Notebook: an 80-residue minibinder against DNA repair protein RadC

The target is DNA repair protein RadC, or possibly one domain of it. The binder is a small helical protein. Every structure and every outcome below is computed, not measured, so whether any of these designs really binds is unknown.

Target sequence: MPKKKPKSKGIVSWPETERPREKLLHSGPESLSDGELLAVLVRIGKKGQSAEDLGRQILTQFNGISGIERAHIEELLSVSGMGIAKAAQLKAAIEIGKRIRMQDFRPRNFANAADLATYIRPKFEGKRHEIFLTILLDGQNQLLAERTIAEGIPTQATVYIRRVMEEALRVSASAFVVVHNHPSGNPTPSSGDDDTTYDLKQAADLLNLIFLDHIIIGSGNTYYSYAENDKL
Starting design: SDEEEEAEEIAEQILARLSPEARELFERLVASVEGGEIDAEGFLELKELIREQDDDEEDVEEVIQLIREFIALLIKLLAQ

Predicted starting complex, target first:
């Protein structure tokens, strides 16, 4: 009879051929499951718990990688075995991934709504609240700056308008785009979005700034562009 | 500062060219900006009044441009 394998107590309790870090080095990062990738990032679990078990726990609690992206750092800290160092490493890795995607998809024409929506979407991934930002452009529609105007707490539309104008003047922009998300995933404008768009246009005209578009980011690849719909 | 002096000089030029009624609208616009807002509808009303009171399109556009420059400088000064 062939030799019996050791009695199993579960995946963590018996030797595997490779630990996640060693598997990554020998077989490449694409060979790792999501749980194994998280295990590499958190390195060591709690006493009596492997890093792979901790990684699986995090995946389950947050409904996969996308849920982890959306989690606030305080929610990550609530997980047994997740200290400040591990939570910070996890959030930093996610942020690096967002920046890589944004660099790879930087549009040459910031006035094209579809290209801009694709480029900027990572800024809204993992966010459970509205974020309102502006993209500030020179006279050739090249990027001067990206500025977050508001995040989370509802604020009056007049505050958004003033802050967009301030940021545009600060960098001597010639043109701008504003972008925000609907956490519901539905990019259809609200009446408040229409009012904000109107007020932005009036303020831009006052200051001789070109208001190129207002884009609303929805779920998946969906978006709404005021310019594309002739509503600007 | 140099920007403060420029803003004061531009404001003097604006006020010298506005009717008393237009001065009131301009002062309300300035107050809105100092209060942390931008009364864009007030600016539209001011432009319409200036156009009604002056048939010289070049003079009208020059005054409107001075107002734009002043408001932009004021916003920059207040945002420091």
């Amino acid at each position: 009879m062939p030799k019996k394998k050791p009695k199993s107590k579960g995946i963590v309790s018996w030797p595997e051929t490779e630990r996640p870090r060693e598997k990554l080095l020998h077989s490449g990062p694409e060979s790792l499951s999501d749980g194994e990738l998280l295990a590499v990032l958190v390195r060591i679990g709690k006493k009596g718990q492997s890093a792979e078990d901790l990684g699986r726990q995090i995946l389950t609690q947050f409904n996969g990688i996308s849920g982890i992206e959306r989690a606030h750092i305080e929610e990550l800290l609530s997980v047994s075995g997740m200290g400040i160092a591990k939570a910070a490493q996890l959030k930093a890795a996610i942020e690096i991934g967002k920046r890589i995607r944004m660099q790879d998809f930087r549009p040459r024409n910031f006035a094209n709504a579809a290209d801009l929506a694709t480029y900027i979407r990572p800024k809204f991934e993992g966010k459970r609240h509205e974020i309102f930002l502006t993209i500030l452009l020179d006279g050739q529609n090249q990027l001067l700056a990206e500025r977050t105007i508001a995040e989370g707490i509802p604020t009056q539309a007049t505050v958004y308008i003033r802050r967009v104008m301030e940021e545009a003047l600060r960098v001597s922009a010639s043109a701008f785009v504003v972008v925000h998300n609907h956490p519901s995933g539905n990019p259809t404008p609200s009446s408040g979005d229409d009012d904000t768009t109107y007020d932005l246009k009036q303020a831009a005209d006052l200051l001789n700034l070109i208001f190129l578009d207002h884009i609303i980011i929805g779920s998946g690849n969906t978006y709404y562009s005021y310019a594309e719909n002739d509503k600007l | 500062s140099d920007e403060e002096e420029e803003a004061e000089e531009i404001a003097e030029q604006i006020l010298a060219r506005l009717s008393p009624e237009a001065r009131e609208l301009f002062e309300r616009l300035v107050a809105s900006v100092e209060g942390g807002e931008i009364d864009a509808e007030g600016f539209l009303e001011l432009k319409e009044l200036i156009r009604e009171q002056d048939d010289d399109e070049e003079d009208v556009e020059e005054v409107i441009q001075l107002i734009r420059e002043f408001i932009a400088l004021l916003i920059k000064l207040l945002a420091q």

The starting design is modelled against a surface made mostly of target helices. One part of it includes the target's R162, M165, E166 and L169; another includes D199, Q202, D205, L206 and L207, with N208 in the loop beyond. Binder helix 4 runs along much of this surface. Its I71 sits against L206 and L207, I75 reaches E166, L169 and L207, and A72 and K76 lie against L169, with A79 near E166. R68 uses its side chain to hydrogen-bond the backbone of D205 and L206, and also rests on L206. From helix 3, F43 covers L206 and A40 touches Q202. At the R162 end, the binder's V33 and E37 hydrogen-bond to R162 through their own backbone, while I38 lies on R162 and M165. Each variant below changes the working design, which is the best design so far.

1. The first variant combines G36K, F43E, R68Y and I75D. It is predicted to be strongly harmful, and the working design stays as it is. The model no longer places the binder with confidence, so there are no new contacts to read. In the working design, F43 covers the target's L206, R68 hydrogen-bonds to the backbone of D205 and L206, and I75 lies among E166, L169 and L207; G36 only brushes R162. A likely contributor is the acidic charge that F43E and I75D bring to spots where the binder had been greasy against leucines. The edits were made together, so their shares can't be separated.

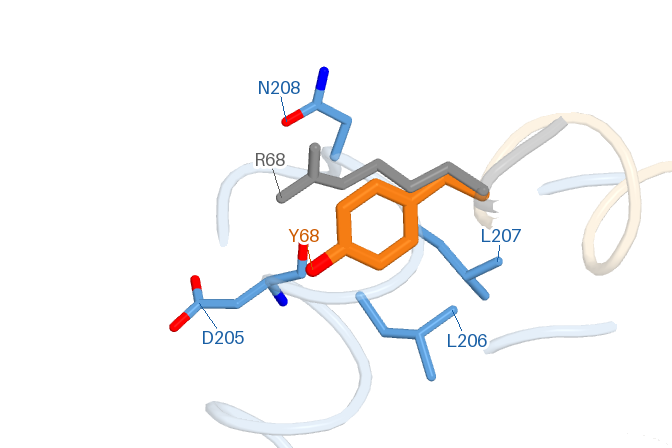
R68Y laid onto the earlier design's pose, with the old side chain in gray, the new one in orange and the target's D205, L206, L207 and N208 in blue. These views use one predicted model apiece and draw its polar contacts as dashes; some don't hold up in repeat predictions, and the text doesn't count them.

2. The next variant carries a single edit, I38L, in the loop before helix 3. It comes out ahead in the prediction and becomes the working design. The old isoleucine lay against the target's R162 and M165, and the new leucine does the same. Elsewhere, I75 gives up its contact with L207. Both side chains are greasy and equal in size, so the gain probably reflects a slightly better fit of leucine's shape, though the contacts themselves don't show it.

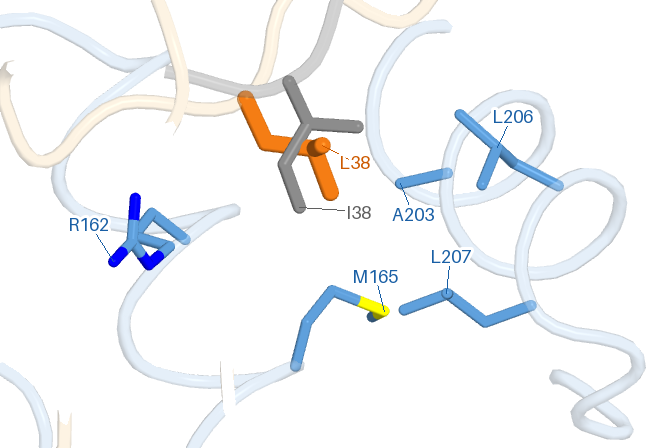
I38L, with the target's R162, M165, A203, L206 and L207.

3. I71F changes a helix 4 residue. The prediction puts this variant far behind, and the working design is kept. Before the edit, I71 rests against the target's L206. With phenylalanine there, the model finds no dependable placement for the binder. Phenylalanine is just as greasy but bulkier, so a lack of room for the ring is a reasonable inference.

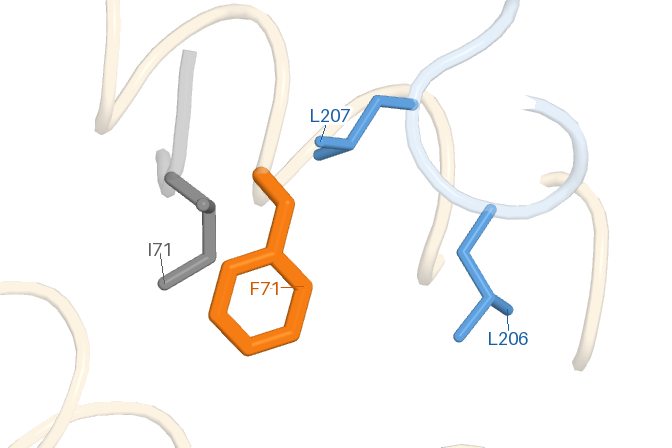
I71F, with the target's L206 and L207.

4. R68K trades one positively charged side chain for another in helix 4. It comes out behind in the prediction, and R68 stays. The arginine hydrogen-bonds to the backbone of the target's D205 and L206 and lies on L206. The lysine still lies on L206, but it swaps those backbone bonds for a hydrogen bond to N208. Elsewhere, the binder's E41 comes close to the target's D199, an unfavorable pairing of like charges. Keeping the charge is evidently not enough; arginine's greater capacity for hydrogen bonding may be what lysine can't replace.

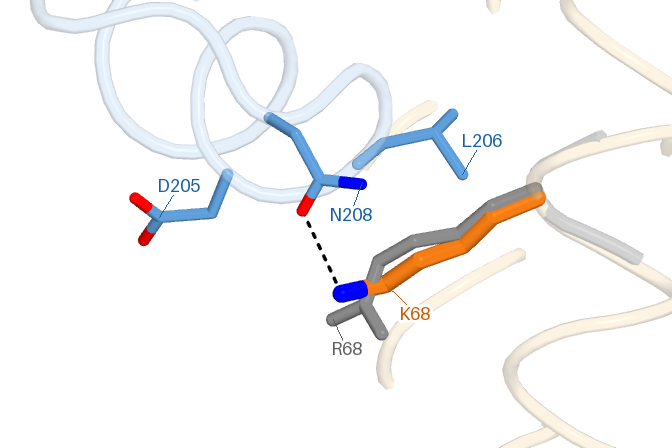
R68K, with the target's D205, L206 and N208.

5. This variant joins L38D, E41D, R68E and A72S. It is predicted to be strongly harmful, so nothing is carried forward, and the binder's position on the target is no longer predicted reliably. In the working design, L38 covers the target's R162 and M165, R68 bonds to the backbone of D205 and L206, and A72 touches L169, while E41 is only loosely near Y198. R68E may well hurt, since it replaces a positive charge with a negative one close to the target's acidic D205. That remains an inference, because no single edit is isolated here.

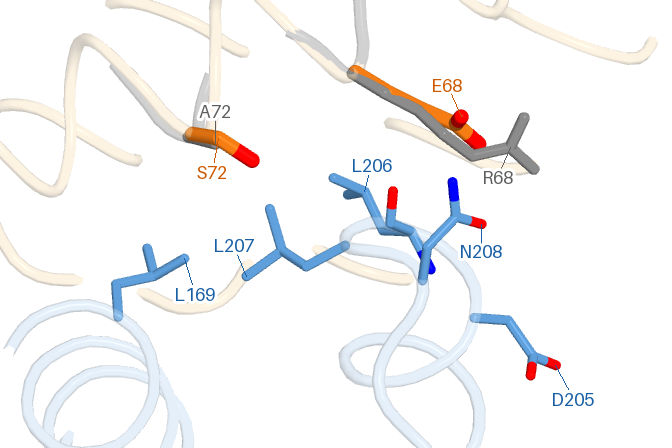
R68E and A72S laid onto the earlier design's pose, with the target's L169, D205, L206, L207 and N208.

6. E37N is an edit in the loop after helix 2. It is predicted to be harmless: the variant ranks about level with the working design, which is left unchanged. E37 hydrogen-bonds to the target's R162 through its backbone, and N37 keeps that bond. The asparagine also forms a hydrogen bond to the target's T158, yet the extra contact brings no clear predicted benefit. The backbone bond survives the change of side chain, which may be why so little shifts.

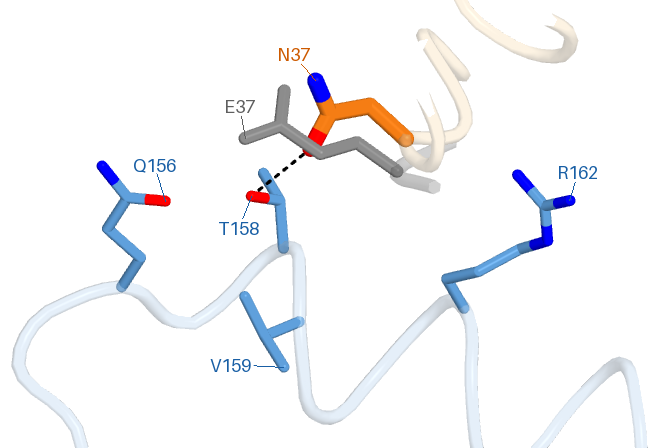
E37N, with the target's Q156, T158, V159 and R162.

7. I75L swaps one greasy side chain for another of equal size in helix 4. The variant falls behind in the prediction, and I75 is retained. The isoleucine touches the target's E166 and L169. The leucine keeps L169, loses E166, and picks up R162 and L207. E41 again sits near D199, like charge facing like. Since the new side chain touches more of the target than the old one did, its own contacts don't explain the decline; a difference in shape is the most that can be suggested.

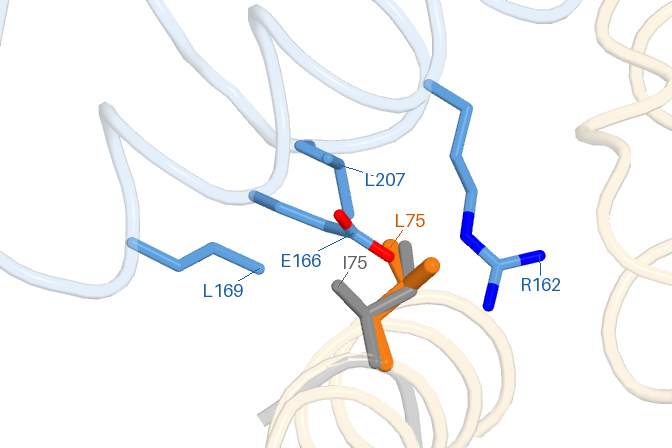
I75L, with the target's R162, E166, L169 and L207.

8. F43L removes an aromatic ring from helix 3. This is predicted to be strongly harmful, and the working design keeps its phenylalanine. F43 covers the target's L206; with leucine in its place, the model loses confidence in how the two proteins meet. Leucine is still greasy, so the missing piece is probably the ring's breadth over L206.

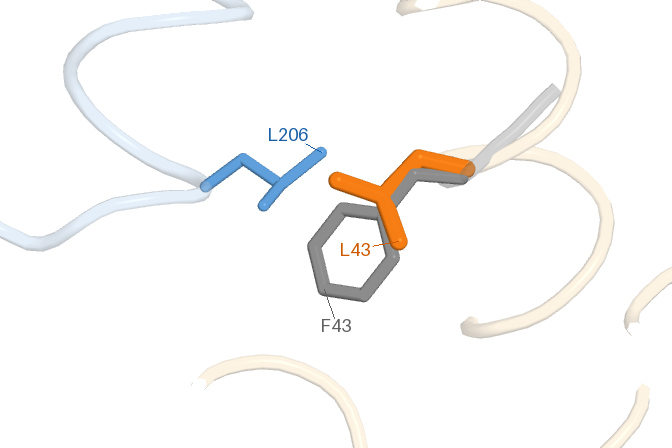
F43L laid onto the earlier design's pose, with the target's L206.

9. F43W enlarges the aromatic side chain at the same position. It comes out ahead, and W43 joins the working design. The tryptophan still lies on the target's L206, as phenylalanine did, and adds a hydrogen bond to D205. Nearby, the binder's A40 now touches D199 and I75 reaches R162, while R68 loses its bond to the backbone of L206. Tryptophan offers both a broad greasy face and a polar group, which plausibly suits a leucine sitting beside an aspartate.

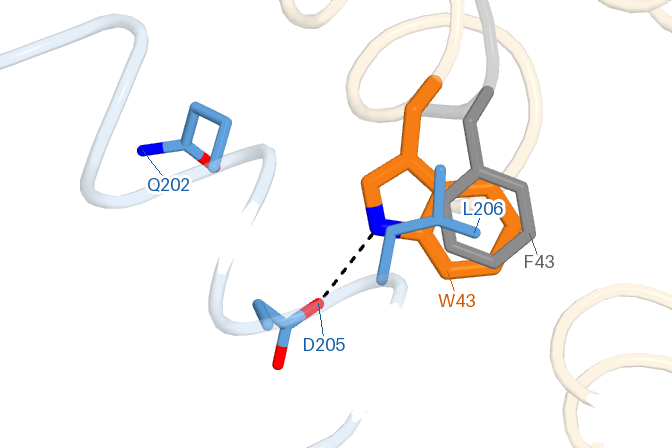
F43W, with the target's Q202, D205 and L206.

10. I75Y places a large aromatic side chain in helix 4. The variant lands far behind in the prediction, and I75 remains. The isoleucine now touches the target's R162, E166 and L169. With tyrosine, no reliable arrangement of the complex emerges. Tyrosine is much bulkier and carries a polar hydroxyl, so crowding at this spot is a fair guess.

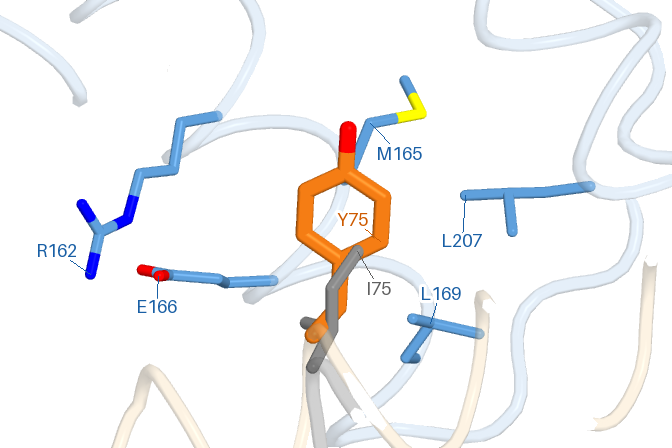
I75Y, with the target's R162, M165, E166, L169 and L207.

11. V33T, A40W, L44I and R68S are made together. The combination is predicted to be strongly harmful and is not kept, as confidence in the binder's placement disappears. Beforehand, V33 hydrogen-bonds to the target's R162 through its backbone, A40 touches D199 and Q202, and L44 sits loosely near Y198 and Q202. R68 now pairs its charge with D205 as well as bonding to that residue's backbone, and it lies on L206 and N208. Serine is short and uncharged, so R68S would forfeit the charge pairing; that may contribute, but the other edits could matter as much.

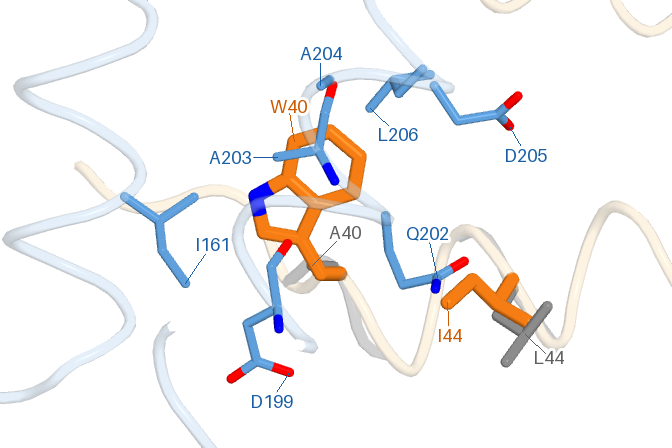
A40W and L44I laid onto the earlier design's pose, with the target's I161, D199, Q202, A203, A204, D205 and L206.

12. This variant combines V33M, L44I, L78M and A79L, all exchanges among greasy residues. It ranks far behind in the prediction, and the working design stands. V33 supplies its backbone bond to the target's R162, whereas L44, L78 and A79 have only loose contact, near Y198 and Q202, R162, and E166 and R170 respectively. The predicted placement becomes untrustworthy, and the earlier contacts don't reveal which edit is to blame.

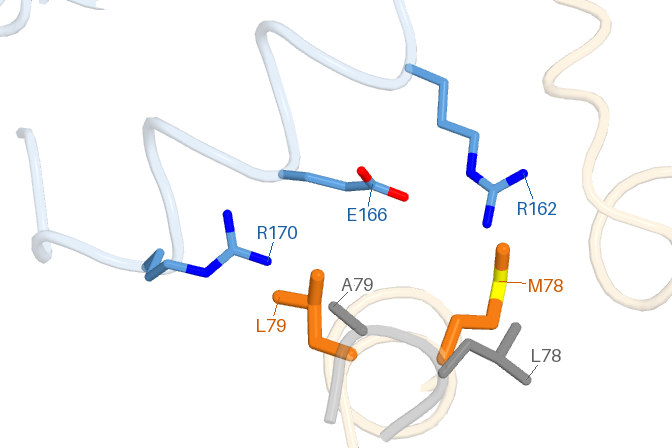
A79L and L78M, with the target's R162, E166 and R170.

13. A72F puts a large ring in place of a small side chain in helix 4. It is predicted to be harmful, though not drastically, and A72 stays. Both the alanine and the phenylalanine touch the target's L169. Around the edit, however, R68 loses its contact with N208 and K76 loses its own with L169. The bulkier residue may be displacing its neighbors without adding a new partner of its own.

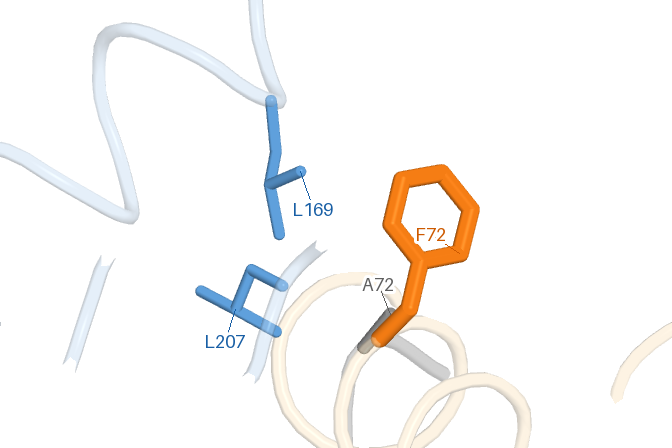
A72F, with the target's L169 and L207.

14. L44S makes a helix 3 residue smaller and polar. The variant comes out behind in the prediction, so L44 is kept. The leucine is only loosely near the target's Y198 and Q202, while the serine makes a firmer contact with Q202. Judged by that contact alone, the edit should not hurt, so the interface doesn't explain the decline.

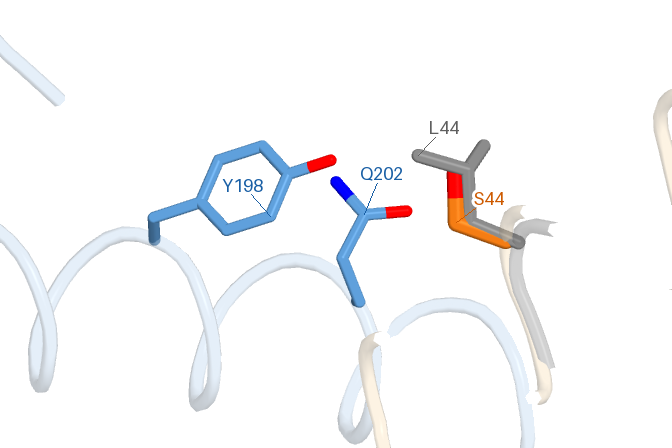
L44S, with the target's Y198 and Q202.

15. E37A returns to the loop after helix 2 and strips the side chain back. It is predicted to be harmless, with no meaningful change in rank, and E37 remains in the working design. Glutamate and alanine alike touch the target's T158 and make the backbone hydrogen bond to R162. The glutamate's charge therefore seems to matter little here.

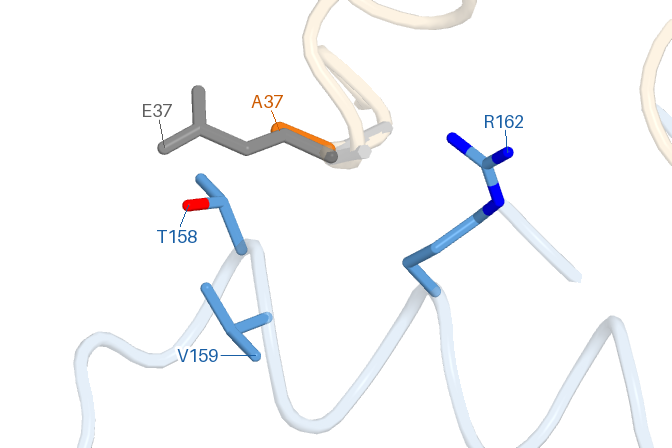
E37A, with the target's T158, V159 and R162.

16. S32D adds a negative charge near the end of helix 2. The prediction is strongly unfavorable, and S32 stays. The serine was only loosely near the target's R162, and the aspartate has no lasting contact with the target. Elsewhere, R68 regains its bond to the backbone of L206 and A79 touches E166, but E37 loses its backbone bond to R162. That loss may be part of the reason, though it hardly seems enough to account for so large a drop.

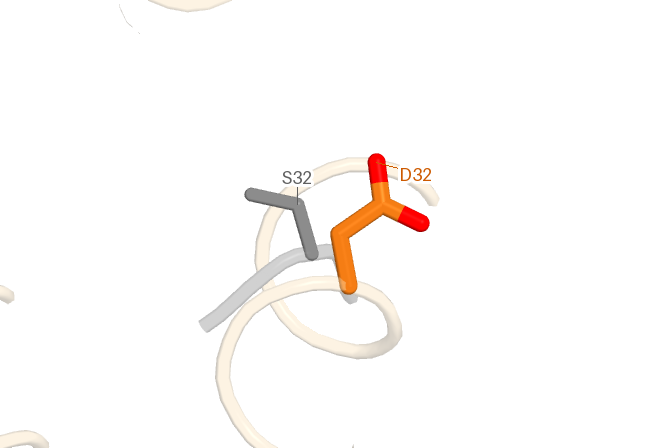
S32D, with no target residue close enough to be drawn.

17. A40L, L44E, V63T and A79L are made together. The combination comes out ahead in the prediction and becomes the working design. L40 keeps the alanine's contacts with the target's D199 and Q202 and adds A203. E44 hydrogen-bonds to Q202 and lies against it, although its charge sits unfavorably close to D205. L79 settles on E166 and R170, which the alanine only brushed, while position 63 has no steady target contact before or after. Elsewhere, L29 gains L206, and I71 and I75 gain L207; E37 loses T158, A72 loses L169, and I75 loses R162. The larger greasy side chains at 40 and 79 probably help by covering more of the target, but the edits are not separated.

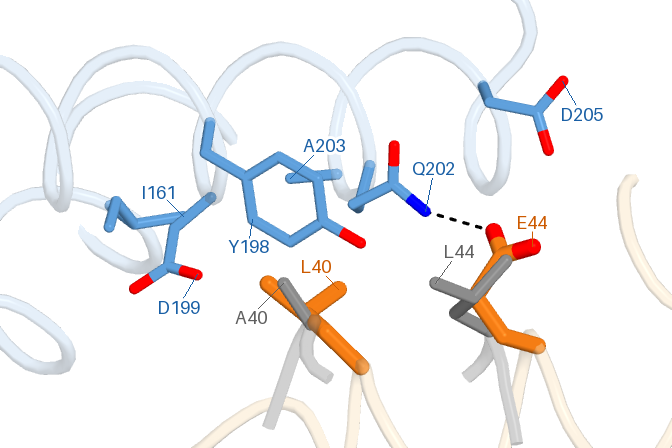
A40L and L44E, with the target's I161, Y198, D199, Q202, A203 and D205.

This last variant is the overall best, and it is predicted to be far better than the starting design. It differs from the start by I38L, A40L, F43W, L44E, V63T and A79L.

Final design: SDEEEEAEEIAEQILARLSPEARELFERLVASVEGGELDLEGWEELKELIREQDDDEEDVEETIQLIREFIALLIKLLLQ

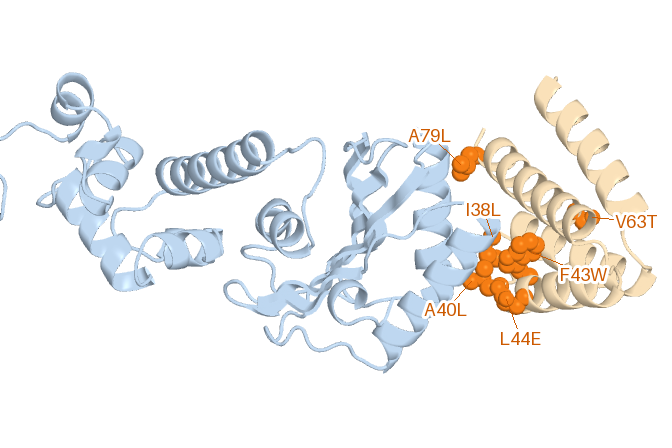
The whole final complex, with the target in pale blue, the binder in pale orange and the side chains that differ from the start as orange spheres.

What this target wants from a binder

The predictions favor a greasy helix 4 with one well-placed positive charge. Around the target's L206 and L207, position 71 favors isoleucine over phenylalanine. Position 75, beside L169 and L207, also favors isoleucine: leucine is worse and tyrosine much worse. Position 72 is better small than filled with phenylalanine. Position 68 favors arginine, which serves both the charge and the backbone of D205; lysine falls short, and the tyrosine, glutamate and serine versions failed only in combinations.

On helix 3, position 43 needs a broad aromatic over L206, with tryptophan ahead of phenylalanine and leucine far behind. Leucine at 40 and glutamate at 44 belong to a favorable combination but are untested alone, and serine at 44 is unfavorable. Leucine at 79 appears in both a failed and a successful combination, so its value depends on its company or remains unsettled.

Near R162, position 38 favors leucine, and position 37 tolerates different side chains while its backbone does the bonding. An aspartate at 32 is best avoided. More broadly, the predictions advise against bulky rings at 71, 72 and 75, and suggest caution about placing acidic groups against the leucines or in place of R68.